# Fitting a minibinder to a CGA synthase-related protein

How do you bind a surface where positive charge sits right beside exposed hydrocarbon? Arginines call for polar partners, while leucines and proline call for nonpolar cover. That was the problem at this site on a CGA synthase-related protein from Streptomyces.

The target, possibly a single domain of that protein: METRLSSVQAGLTVLAAALPDDPESQTVLGWICAHLTEVELLPGQEPGSTGAQSPDAPARVAVICDDTALAEHTERAGTAVVFVSSTGVPPTNGWPAARIRSMHRPGWLPGERHQGVHQAGTVAPPRAVRARNGRGALIRLAVPEAADPADSTRLLRTAQDALAEAADCPVFAVHLYGPGSARATGTVTALLPGATVYQDRDPAAERALSEASLLVSSPALTSVTLAQTARIPLALLPPLGAHQQRAAAVLDSAGAPLAVLGGDHARRTDEAEALRRALDAPDELAHWADAAQQAAGDDRRGAQRIARKVRQLLLAPM

The starting minibinder, 64 residues long: RFLDGDEKFEGGDEADYEREIEIHREAVRLLQEIAKEVAKFASSKEEFERIMEDVRRVLLKPFE

The predicted pose of the binder on its target:
């Protein structure tokens, strides 16, 4: 029997999957997987989706971010699962069956360590991008499946109005990501015709931070890390949906030095003042995050630590 | 028992940490090369998997 079936099975494979409707899960997964260049990565399969791993060669190991149902199913099927929570807290309905349970929990998050799980610290971008040529604002807009185009219009206008009032900080680029992002593209080109639009997993979106004076983002923990590494200020857009609402609440409780946009009219002068202050002290967020991480022993190697767990499972006998 | 793998968030010697990572990456690369060779002569998926389990036991001895 010659090797055609065997050559499909000859490489080591890792199933890599994130919660399909959560751009934050996809971001964290992508940063982890950048440290797994020596293995063949198979995309995860949503229930009923395409791109499944071959039935004849199931992955030995999986890294699964936030999708607790997929993690449970995959572990029951005999694949050793490394489950990652991207949110800094345990999953709402409890941890799934998994060989290893890891938590993306930056050292600037408040509260006690969670026992019984791998505390990975900060999952950081694999290549740090430092801002060098501040041309203006980069908008990072996460669009959930259910979002109305009017929501995207409102958020983009909120950003435009705040930036016009606070400073000369034109929007030069928009990174659209999430399951609704394709529907928002027309809105961005209509409202911001001079801005470059990046879609979903385009790696150029993160590289565009080298030209940013400011990151304006949907609420996300990874946006703090991106602004920290770029040494630029961060402003948050109003949240779209429950995941972003929880992220905004977490960032507020942590006391992150960032601007919040889109409050009621009574707070407009406060928002402009916060944005001006951020632009005048562009590395304040980064210093705050650095200090908190140092105090917590968070060396920002969370992605490497999780990738190491994946490698350990690949090498382990059954 | 990997569910009990609560790895503390500790700083170690930077050089030792990076060396350990590279050793593990080299072991995975070697396992891949061995898998490709075993695939050429294994007569079934079950035989392939049995051989690869034995290879893993040999490969892990330096890490024990």
């Amino acid at each position: 029997m010659e090797t055609r079936l065997s050559s499909v099975q000859a490489g080591l494979t890792v199933l890599a999957a994130a919660l399909p409707d959560d751009p934050e899960s996809q971001t964290v997964l992508g940063w982890i997987c950048a440290h797994l260049t020596e293995v063949e990565l198979l995309p995860g399969q949503e229930p009923g989706s395409t791109g499944a791993q071959s039935p004849d060669a199931p992955a030995r190991v999986a890294v699964i971010c936030d999708d607790t149902a997929l993690a449970e199913h995959t572990e029951r099927a005999g694949t050793a699962v490394v489950f990652v929570s991207s949110t800094g807290v345990p999953p709402t309905n409890g941890w799934p069956a998994a060989r290893i349970r890891s938590m993306h929990r930056p050292g600037w998050l408040p509260g006690e360590r969670h026992q019984g799980v791998h505390q990975a610290g900060t999952v950081a971008p694999p290549r740090a991008v430092r801002a060098r040529n501040g041309r203006g604002a980069l908008i990072r807009l996460a669009v959930p499946e259910a979002a109305d185009p009017a929501d995207s219009t409102r958020l983009l206008r909120t950003a435009q109005d705040a930036l016009a009032e606070a400073a000369d900080c034109p929007v030069f680029a928009v990174h659209l990501y999430g399951p609704g992002s394709a529907r928002a593209t027309g809105t961005v080109t209509a409202l911001l015709p001079g801005a470059t639009v990046y879609q979903d997993r385009d790696p150029a979106a993160e590289r565009a931070l080298s030209e940013a004076s400011l990151l304006v983002s949907s609420p996300a923990l990874t946006s703090v890390t991106l602004a920290q590494t770029a040494r630029i200020p961060l402003a948050l857009l109003p949240p779209l949906g429950a995941h972003q609402q929880r992220a905004a609440a977490v960032l507020d409780s942590a006391g992150a030095p960032l601007a919040v946009l889109g409050g009621d009219h009574a707070r407009r002068t406060d928002e402009a003042e916060a944005l001006r202050r951020a632009l005048d002290a562009p590395d304040e967020l980064a210093h705050w995050a650095d200090a908190a991480q140092q105090a917590a022993g968070d060396d920002r190697r969370g992605a490497q630590r999780i990738a190491r767990k994946v490698r350990q499972l690949l090498l382990a006998p059954m | 028992r990997f569910l009990d793998g609560d790895e503390k968030f500790e700083g170690g010697d930077e050089a030792d940490y990076e060396r350990e990572i590279e050793i593990h990456r080299e072991a995975v690369r070697l396992l891949q090369e061995i898998a490709k060779e075993v695939a050429k002569f294994a007569s079934s998926k079950e035989e392939f998997e049995r051989i690869m389990e034995d290879v893993r036991r040999v490969l892990l001895k330096p890490f024990e």

The structures were predicted, and every verdict on binding was computed from them rather than measured. Each round made swaps in the template, meaning the best design so far. Swapped residues always belonged to the binder, which had an opening loop and two helices.

## Round 1: Glu7→Leu

In the loop, Glu7 hydrogen-bonded to the target's His118 and formed a salt bridge with its Lys309. The swap was predicted to be neutral for binding. Leucine only grazed target Arg305 and Arg308, but binder Phe2 gained packing against target Gln312, perhaps offsetting the loss.

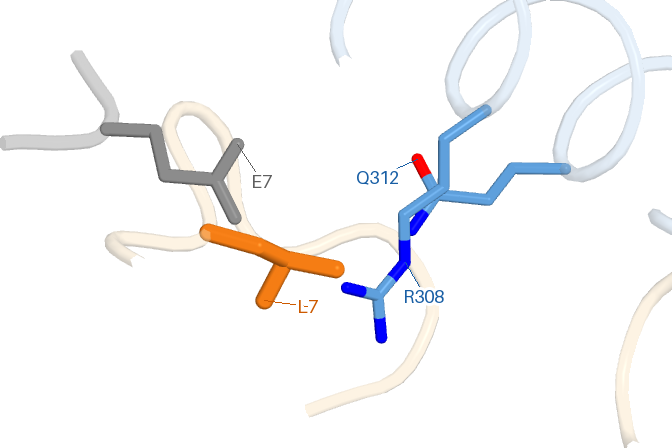
Glu7→Leu near target Arg308 and Gln312, with the old side chain gray, the new one orange and target residues blue. The close-ups each come from a single predicted structure, whose polar contacts are dashed; a bond that most other predictions lack is treated as absent in the text.

## Round 2: Phe9→Tyr

Phe9, also in the loop, lay against target Ala120, Gly121, Gly297 and Asp298. Predicted binding was preserved, and the template stayed. The tyrosine could not be placed reliably, so its contacts offered no explanation.

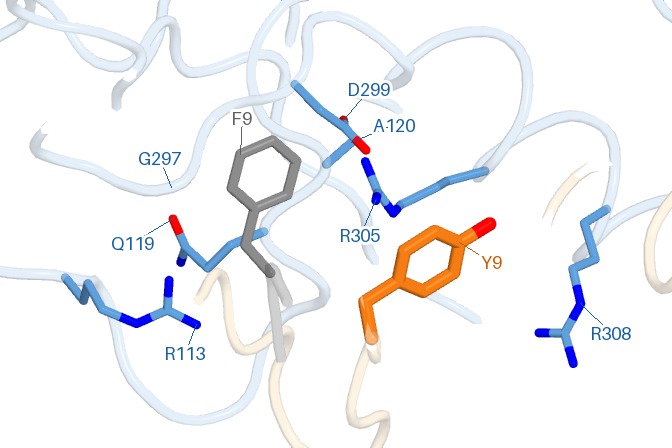
Phe9→Tyr overlaid on the earlier pose, near target Ala120 and Gly297.

## Round 3: Phe9→Met, Glu10→Gln, Glu14→Tyr, Phe48→Lys

Phe9 had that same packing, and neighboring Glu10 brushed target Arg305. Glu14 in helix 1 paired with target Arg301, while Phe48 in helix 2 had no stable partner. The modelled grip loosened. With no trustworthy pose, the loss could not be traced to any one swap.

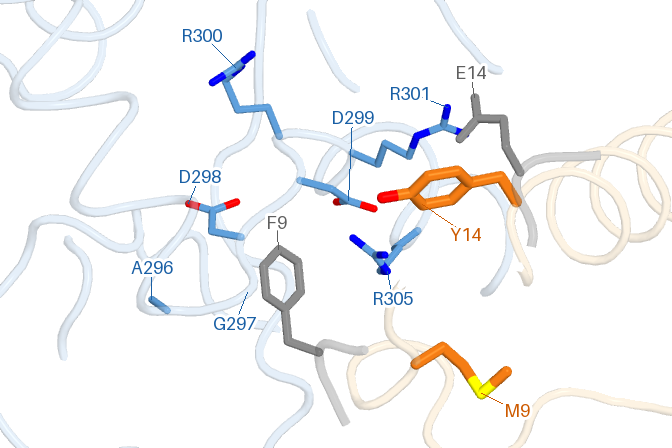
Phe9→Met and Glu14→Tyr overlaid on the earlier pose, near target Gly297, Asp298 and Arg301.

## Round 4: Leu31→Ala, Ala39→Lys, Arg57→Val

In helix 1, Leu31 rested on target Leu12, and Ala39 skimmed target Thr3 and Ser6. Arg57 in helix 2 leaned on target Pro317. Bearing these swaps, the binder was predicted to bind less strongly. Its pose was uncertain, though shortening two packing side chains may have cost nonpolar contact.

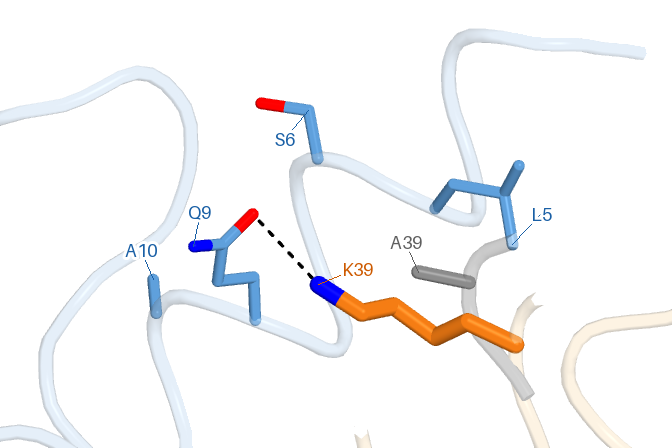
Ala39→Lys near target Leu5, Ser6, Gln9 and Ala10.

## Round 5: Glu14→Pro, His24→Gln

Glu14 held its salt bridge to target Arg301, while His24, midway along helix 1, scarcely reached target Arg308, Arg311 and Leu315. The computed outcome was positive for binding, and this became the template.

Gln24 hydrogen-bonded to target Arg311 and the backbone of Arg308, packing against both. The pose shifted, Pro14 only brushed target Arg301, and binder Glu7 lost its hydrogen bond to target His118. The amide's new bonds plausibly outweighed those losses, but neither swap was tested alone.

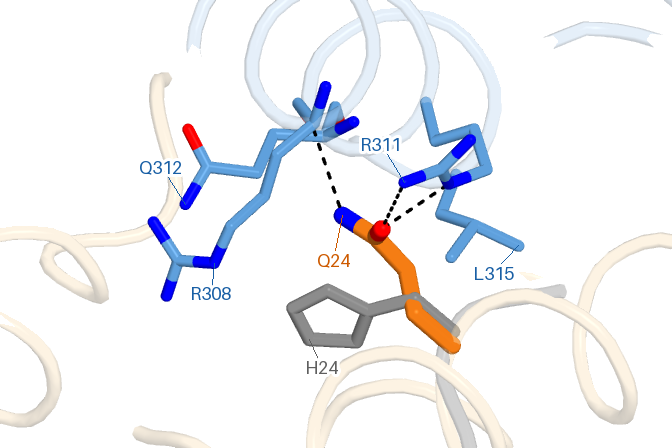
His24→Gln near target Arg308, Arg311, Gln312 and Leu315.

## Round 6: Glu20→His

Glu20 in helix 1 now made only glancing contact with target Arg308. Relative to the template, histidine was predicted to be neutral, and it was not kept. It hydrogen-bonded to that arginine, perhaps just repaying the loss of an attractive negative charge.

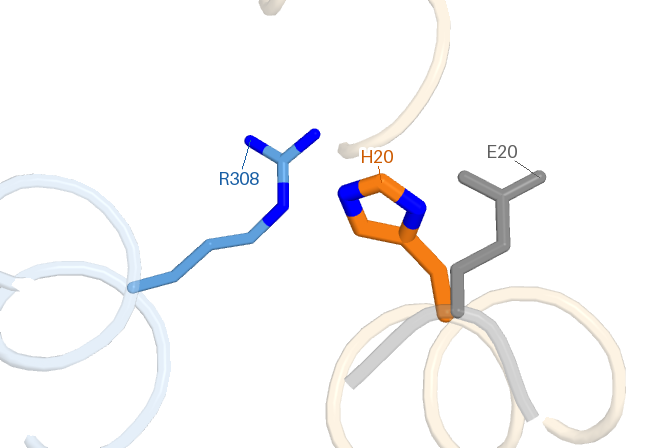
Glu20→His beside target Arg308.

## Round 7: Glu20→Asn, Gln24→Arg, Lys45→Leu

Glu20 grazed target Arg308, Gln24 bonded to target Arg308 and Arg311, and Lys45 in helix 2 hydrogen-bonded to the backbone of target Asp56. Predicted binding was impaired.

The binder took a different pose, with Leu45 against target Arg308, Arg311 and Gln312, and no lasting contact from Asn20 or Arg24. An arginine facing arginines may have disfavored the old arrangement, although the other swaps could also have contributed.

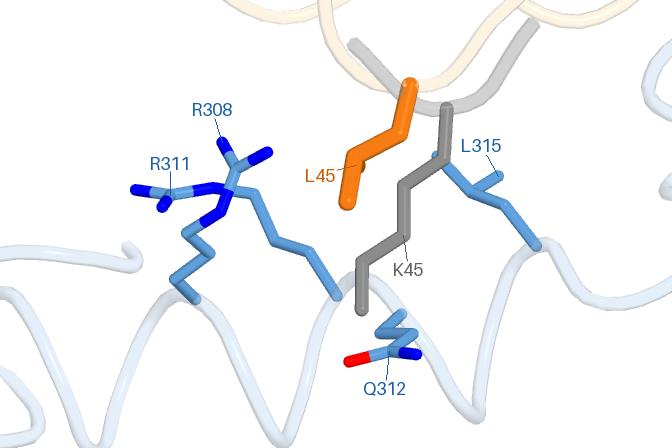
Lys45→Leu near target Arg308, Arg311 and Gln312, with the old binder overlaid on the new pose.

## Round 8: Leu3→His, Lys45→Asn, Leu60→Phe

Leu3 in the loop had no regular partner, Lys45 bonded to target Asp56, and Leu60 in helix 2 lightly touched target Leu315. The modelled grip neither tightened nor loosened, so the template stood. Phe60 settled against target Leu315, Asn45 merely skimmed target Leu5 and Ala57, and His3 stayed unengaged. Added packing may have balanced the lost bond.

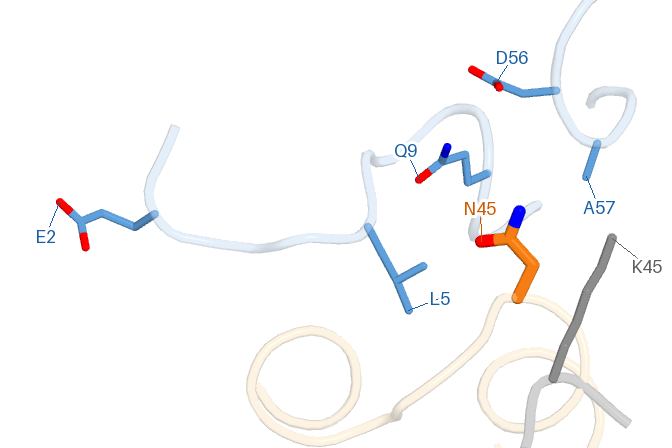
Lys45→Asn near target Leu5, Asp56 and Ala57.

## Round 9: Glu53→Asn

Glu53 in helix 2 formed a salt bridge with target Arg60, lay against target Pro317 and Met318, and hydrogen-bonded to the latter's backbone. With asparagine there, the binder was predicted to bind more strongly, and the swap was carried forward.

Asn53 kept everything except the salt bridge. A shorter, neutral side chain might better suit the end of the target chain, but the contacts alone did not explain the gain.

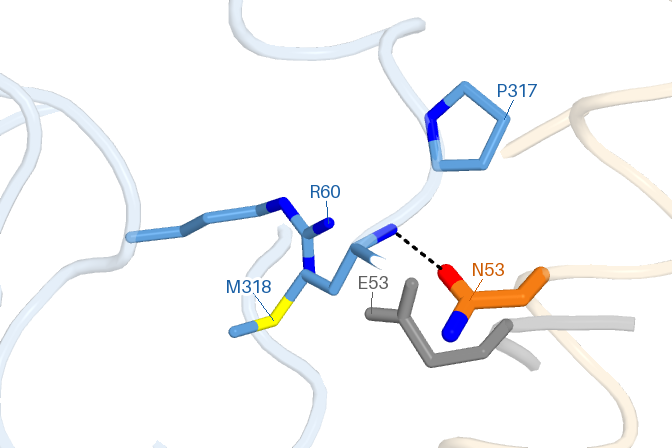
Glu53→Asn near target Arg60, Pro317 and Met318.

## Round 10: Pro14→Gln, Val28→Phe, Arg56→Phe, Leu60→Tyr

In helix 1, Pro14 had no stable contact, while Val28 nestled against target Glu38, Arg311 and Leu315. In helix 2, Arg56 and Leu60 covered target Leu315 and Pro317. Arg56 also met target Arg60 and hydrogen-bonded to the backbone of target Leu314.

The computed outcome was strongly negative for binding, and no reliable pose emerged. Three aromatic rings may have overcrowded a closely fitted patch.

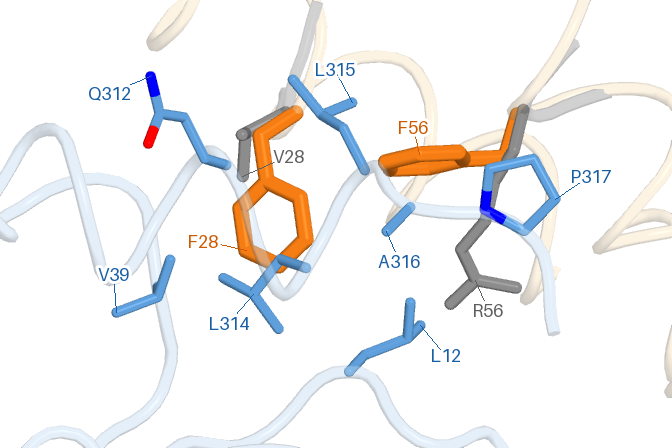
Arg56→Phe and Val28→Phe overlaid on the earlier pose, near target Leu314, Leu315 and Pro317.

## Round 11: Glu20→His

In this template, Glu20 had no consistent target contact. The swap was again predicted to be neutral and was set aside. Histidine made its hydrogen bond to target Arg308, apparently too little to matter by itself.

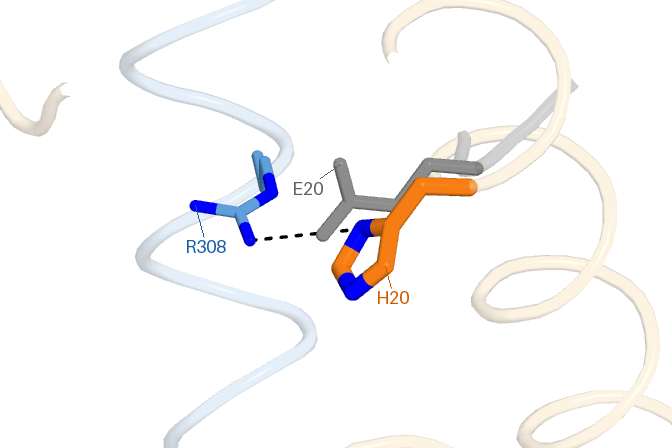
Glu20→His with target Arg308.

## Round 12: Gln24→Asp, Gln32→Asn

Gln24 held target Arg308 and Arg311. Further along helix 1, Gln32 lay against target Leu12 and hydrogen-bonded to its backbone. Predicted binding was severely impaired.

Asn32 kept those contacts, whereas Asp24 exchanged glutamine's bonds and packing for a salt bridge to target Arg308. The pose shifted, and despite new polar contacts elsewhere, binder Ala35 came off target Leu12 and binder Asn53 off target Pro317. Position 24 was the likelier cause: complementary charge may not have replaced glutamine's reach and ability to donate a hydrogen bond.

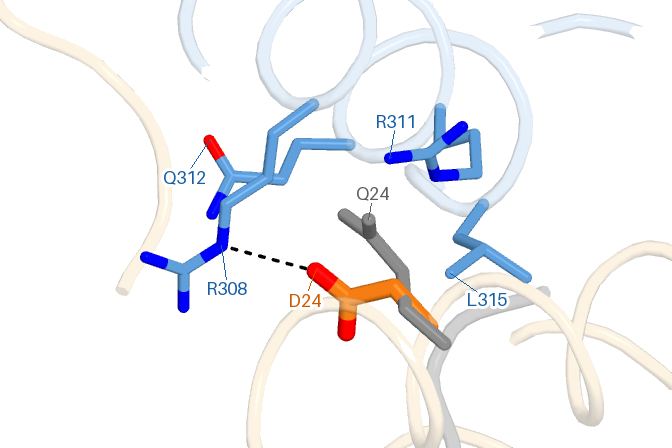
Gln24→Asp near target Arg308, Arg311, Gln312 and Leu315.

## Round 13: Glu10→Asp, Ile23→Lys, Gln32→Ser

Neither Glu10 in the loop nor Ile23 in helix 1 had a steady partner, while Gln32 still engaged target Leu12. The modelled grip tightened, and all three swaps entered the template.

Asp10 formed a salt bridge with target Arg305, Lys23 stayed free, and Ser32 kept the packing without the backbone bond. The new bridge may have helped, though its effect was not isolated.

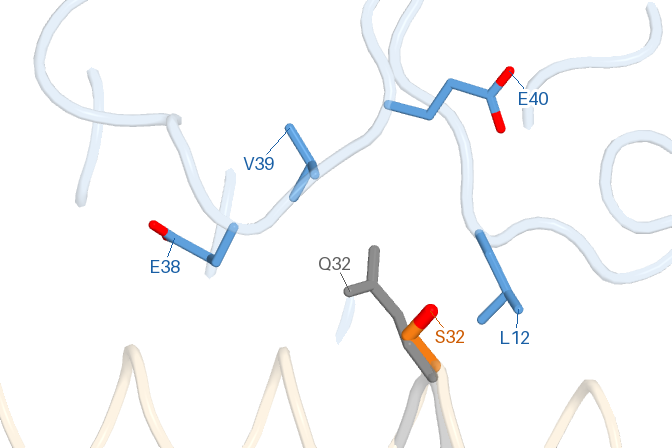
Gln32→Ser near target Leu12, Glu38, Val39 and Glu40.

## Round 14: Gly5→Ser

Gly5 sat in the loop without a lasting target contact. Bearing serine, the binder was expected to bind with unchanged strength, so glycine remained. Serine found no partner either, which probably explained the indifference.

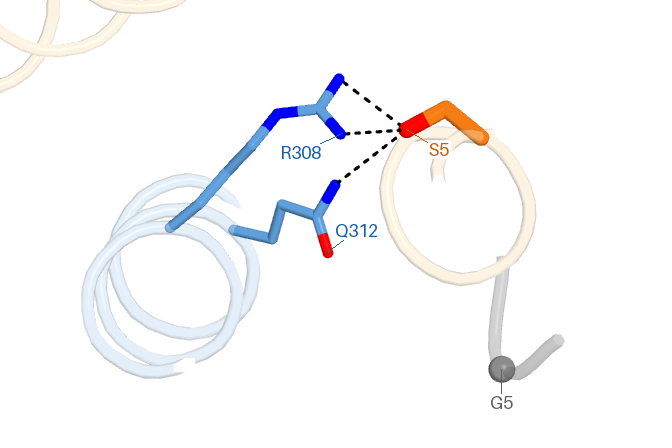
Gly5→Ser near target Arg308 and Gln312, with the old binder overlaid on the new pose.

## Round 15: Phe2→Met, Leu31→Ile, Phe48→Ala

Phe2 in the loop was unengaged, Leu31 rested on target Leu12, and Phe48 now covered target Leu5. Against the template, the computed outcome was strongly negative.

In a shifted pose, Met2 stayed free, Ile31 met target Leu12 and Leu315, and Ala48 hardly reached target Leu5 and Val8. Losing the ring at position 48 was a plausible but unproven cause.

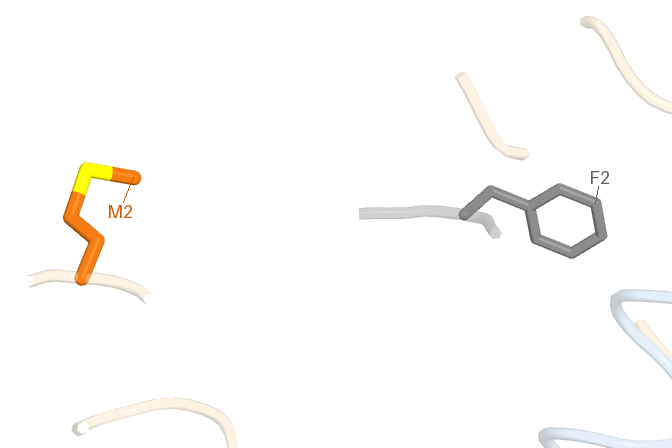
Phe2→Met, with the old binder overlaid on the new pose.

## Round 16: Gly5→Ser, Glu20→His, Ile21→Leu, Phe48→Tyr

Gly5 and Glu20 lacked stable contacts, Ile21 in helix 1 leaned on target Arg308, and Phe48 covered target Leu5. Together, the swaps were predicted to be beneficial, and they were kept.

Ser5 grazed target Arg308 and Lys309, His20 bonded to and packed against target Arg308, Leu21 spanned target Gln304 and Arg308, and Tyr48 still covered target Leu5. Binder Leu3 gained contact with target Ile100, and binder Asp6 with target His118 and Arg308. Since Ser5 and His20 had each been neutral alone, the gain may have come from Leu21, Tyr48 or the combination.

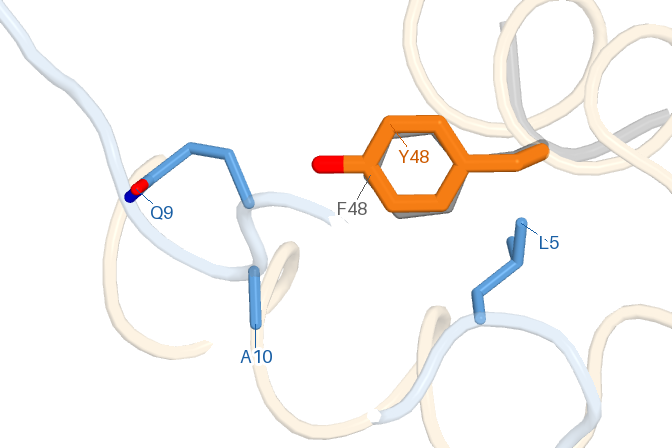
Phe48→Tyr near target Leu5, Gln9 and Ala10.

## What the predictions favored

The round 16 design was the best overall, with far better predicted binding than the start. It carried the swaps from rounds 5, 9, 13 and 16.

Its sequence: RFLDSDEKFDGGDPADYERHLEKQREAVRLLSEIAKEVAKFASSKEEYERIMNDVRRVLLKPFE

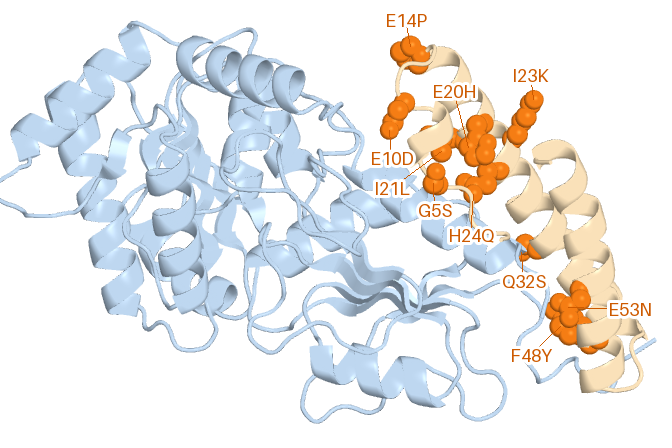
The whole final complex, with the target pale blue, the binder pale orange and side chains changed from the start as orange spheres.

Along the target's arginine-rich helix, the predictions favored a neutral amide at binder position 24, bonding to target Arg308 and Arg311, with packing from binder Tyr17, His20 and Leu21. Acidic side chains had a place too: binder Asp6, Glu18 and Glu49 all ended in salt bridges, although Asp10's did not persist.

On the nonpolar patches, the favored design put compact binder Ala27, Val28 and Leu60 against target Leu315, binder Leu31 and Ser32 against target Leu12, and an aromatic ring at binder position 48 over target Leu5. Binder Asn53, preferred to glutamate, and Arg56 hydrogen-bonded to the backbone near the target's end.

The predictions argued against a charge at position 24, removing the ring at 48, and placing aromatics at 28, 56 and 60 together. Each of those warnings came from combined swaps and remained an inference.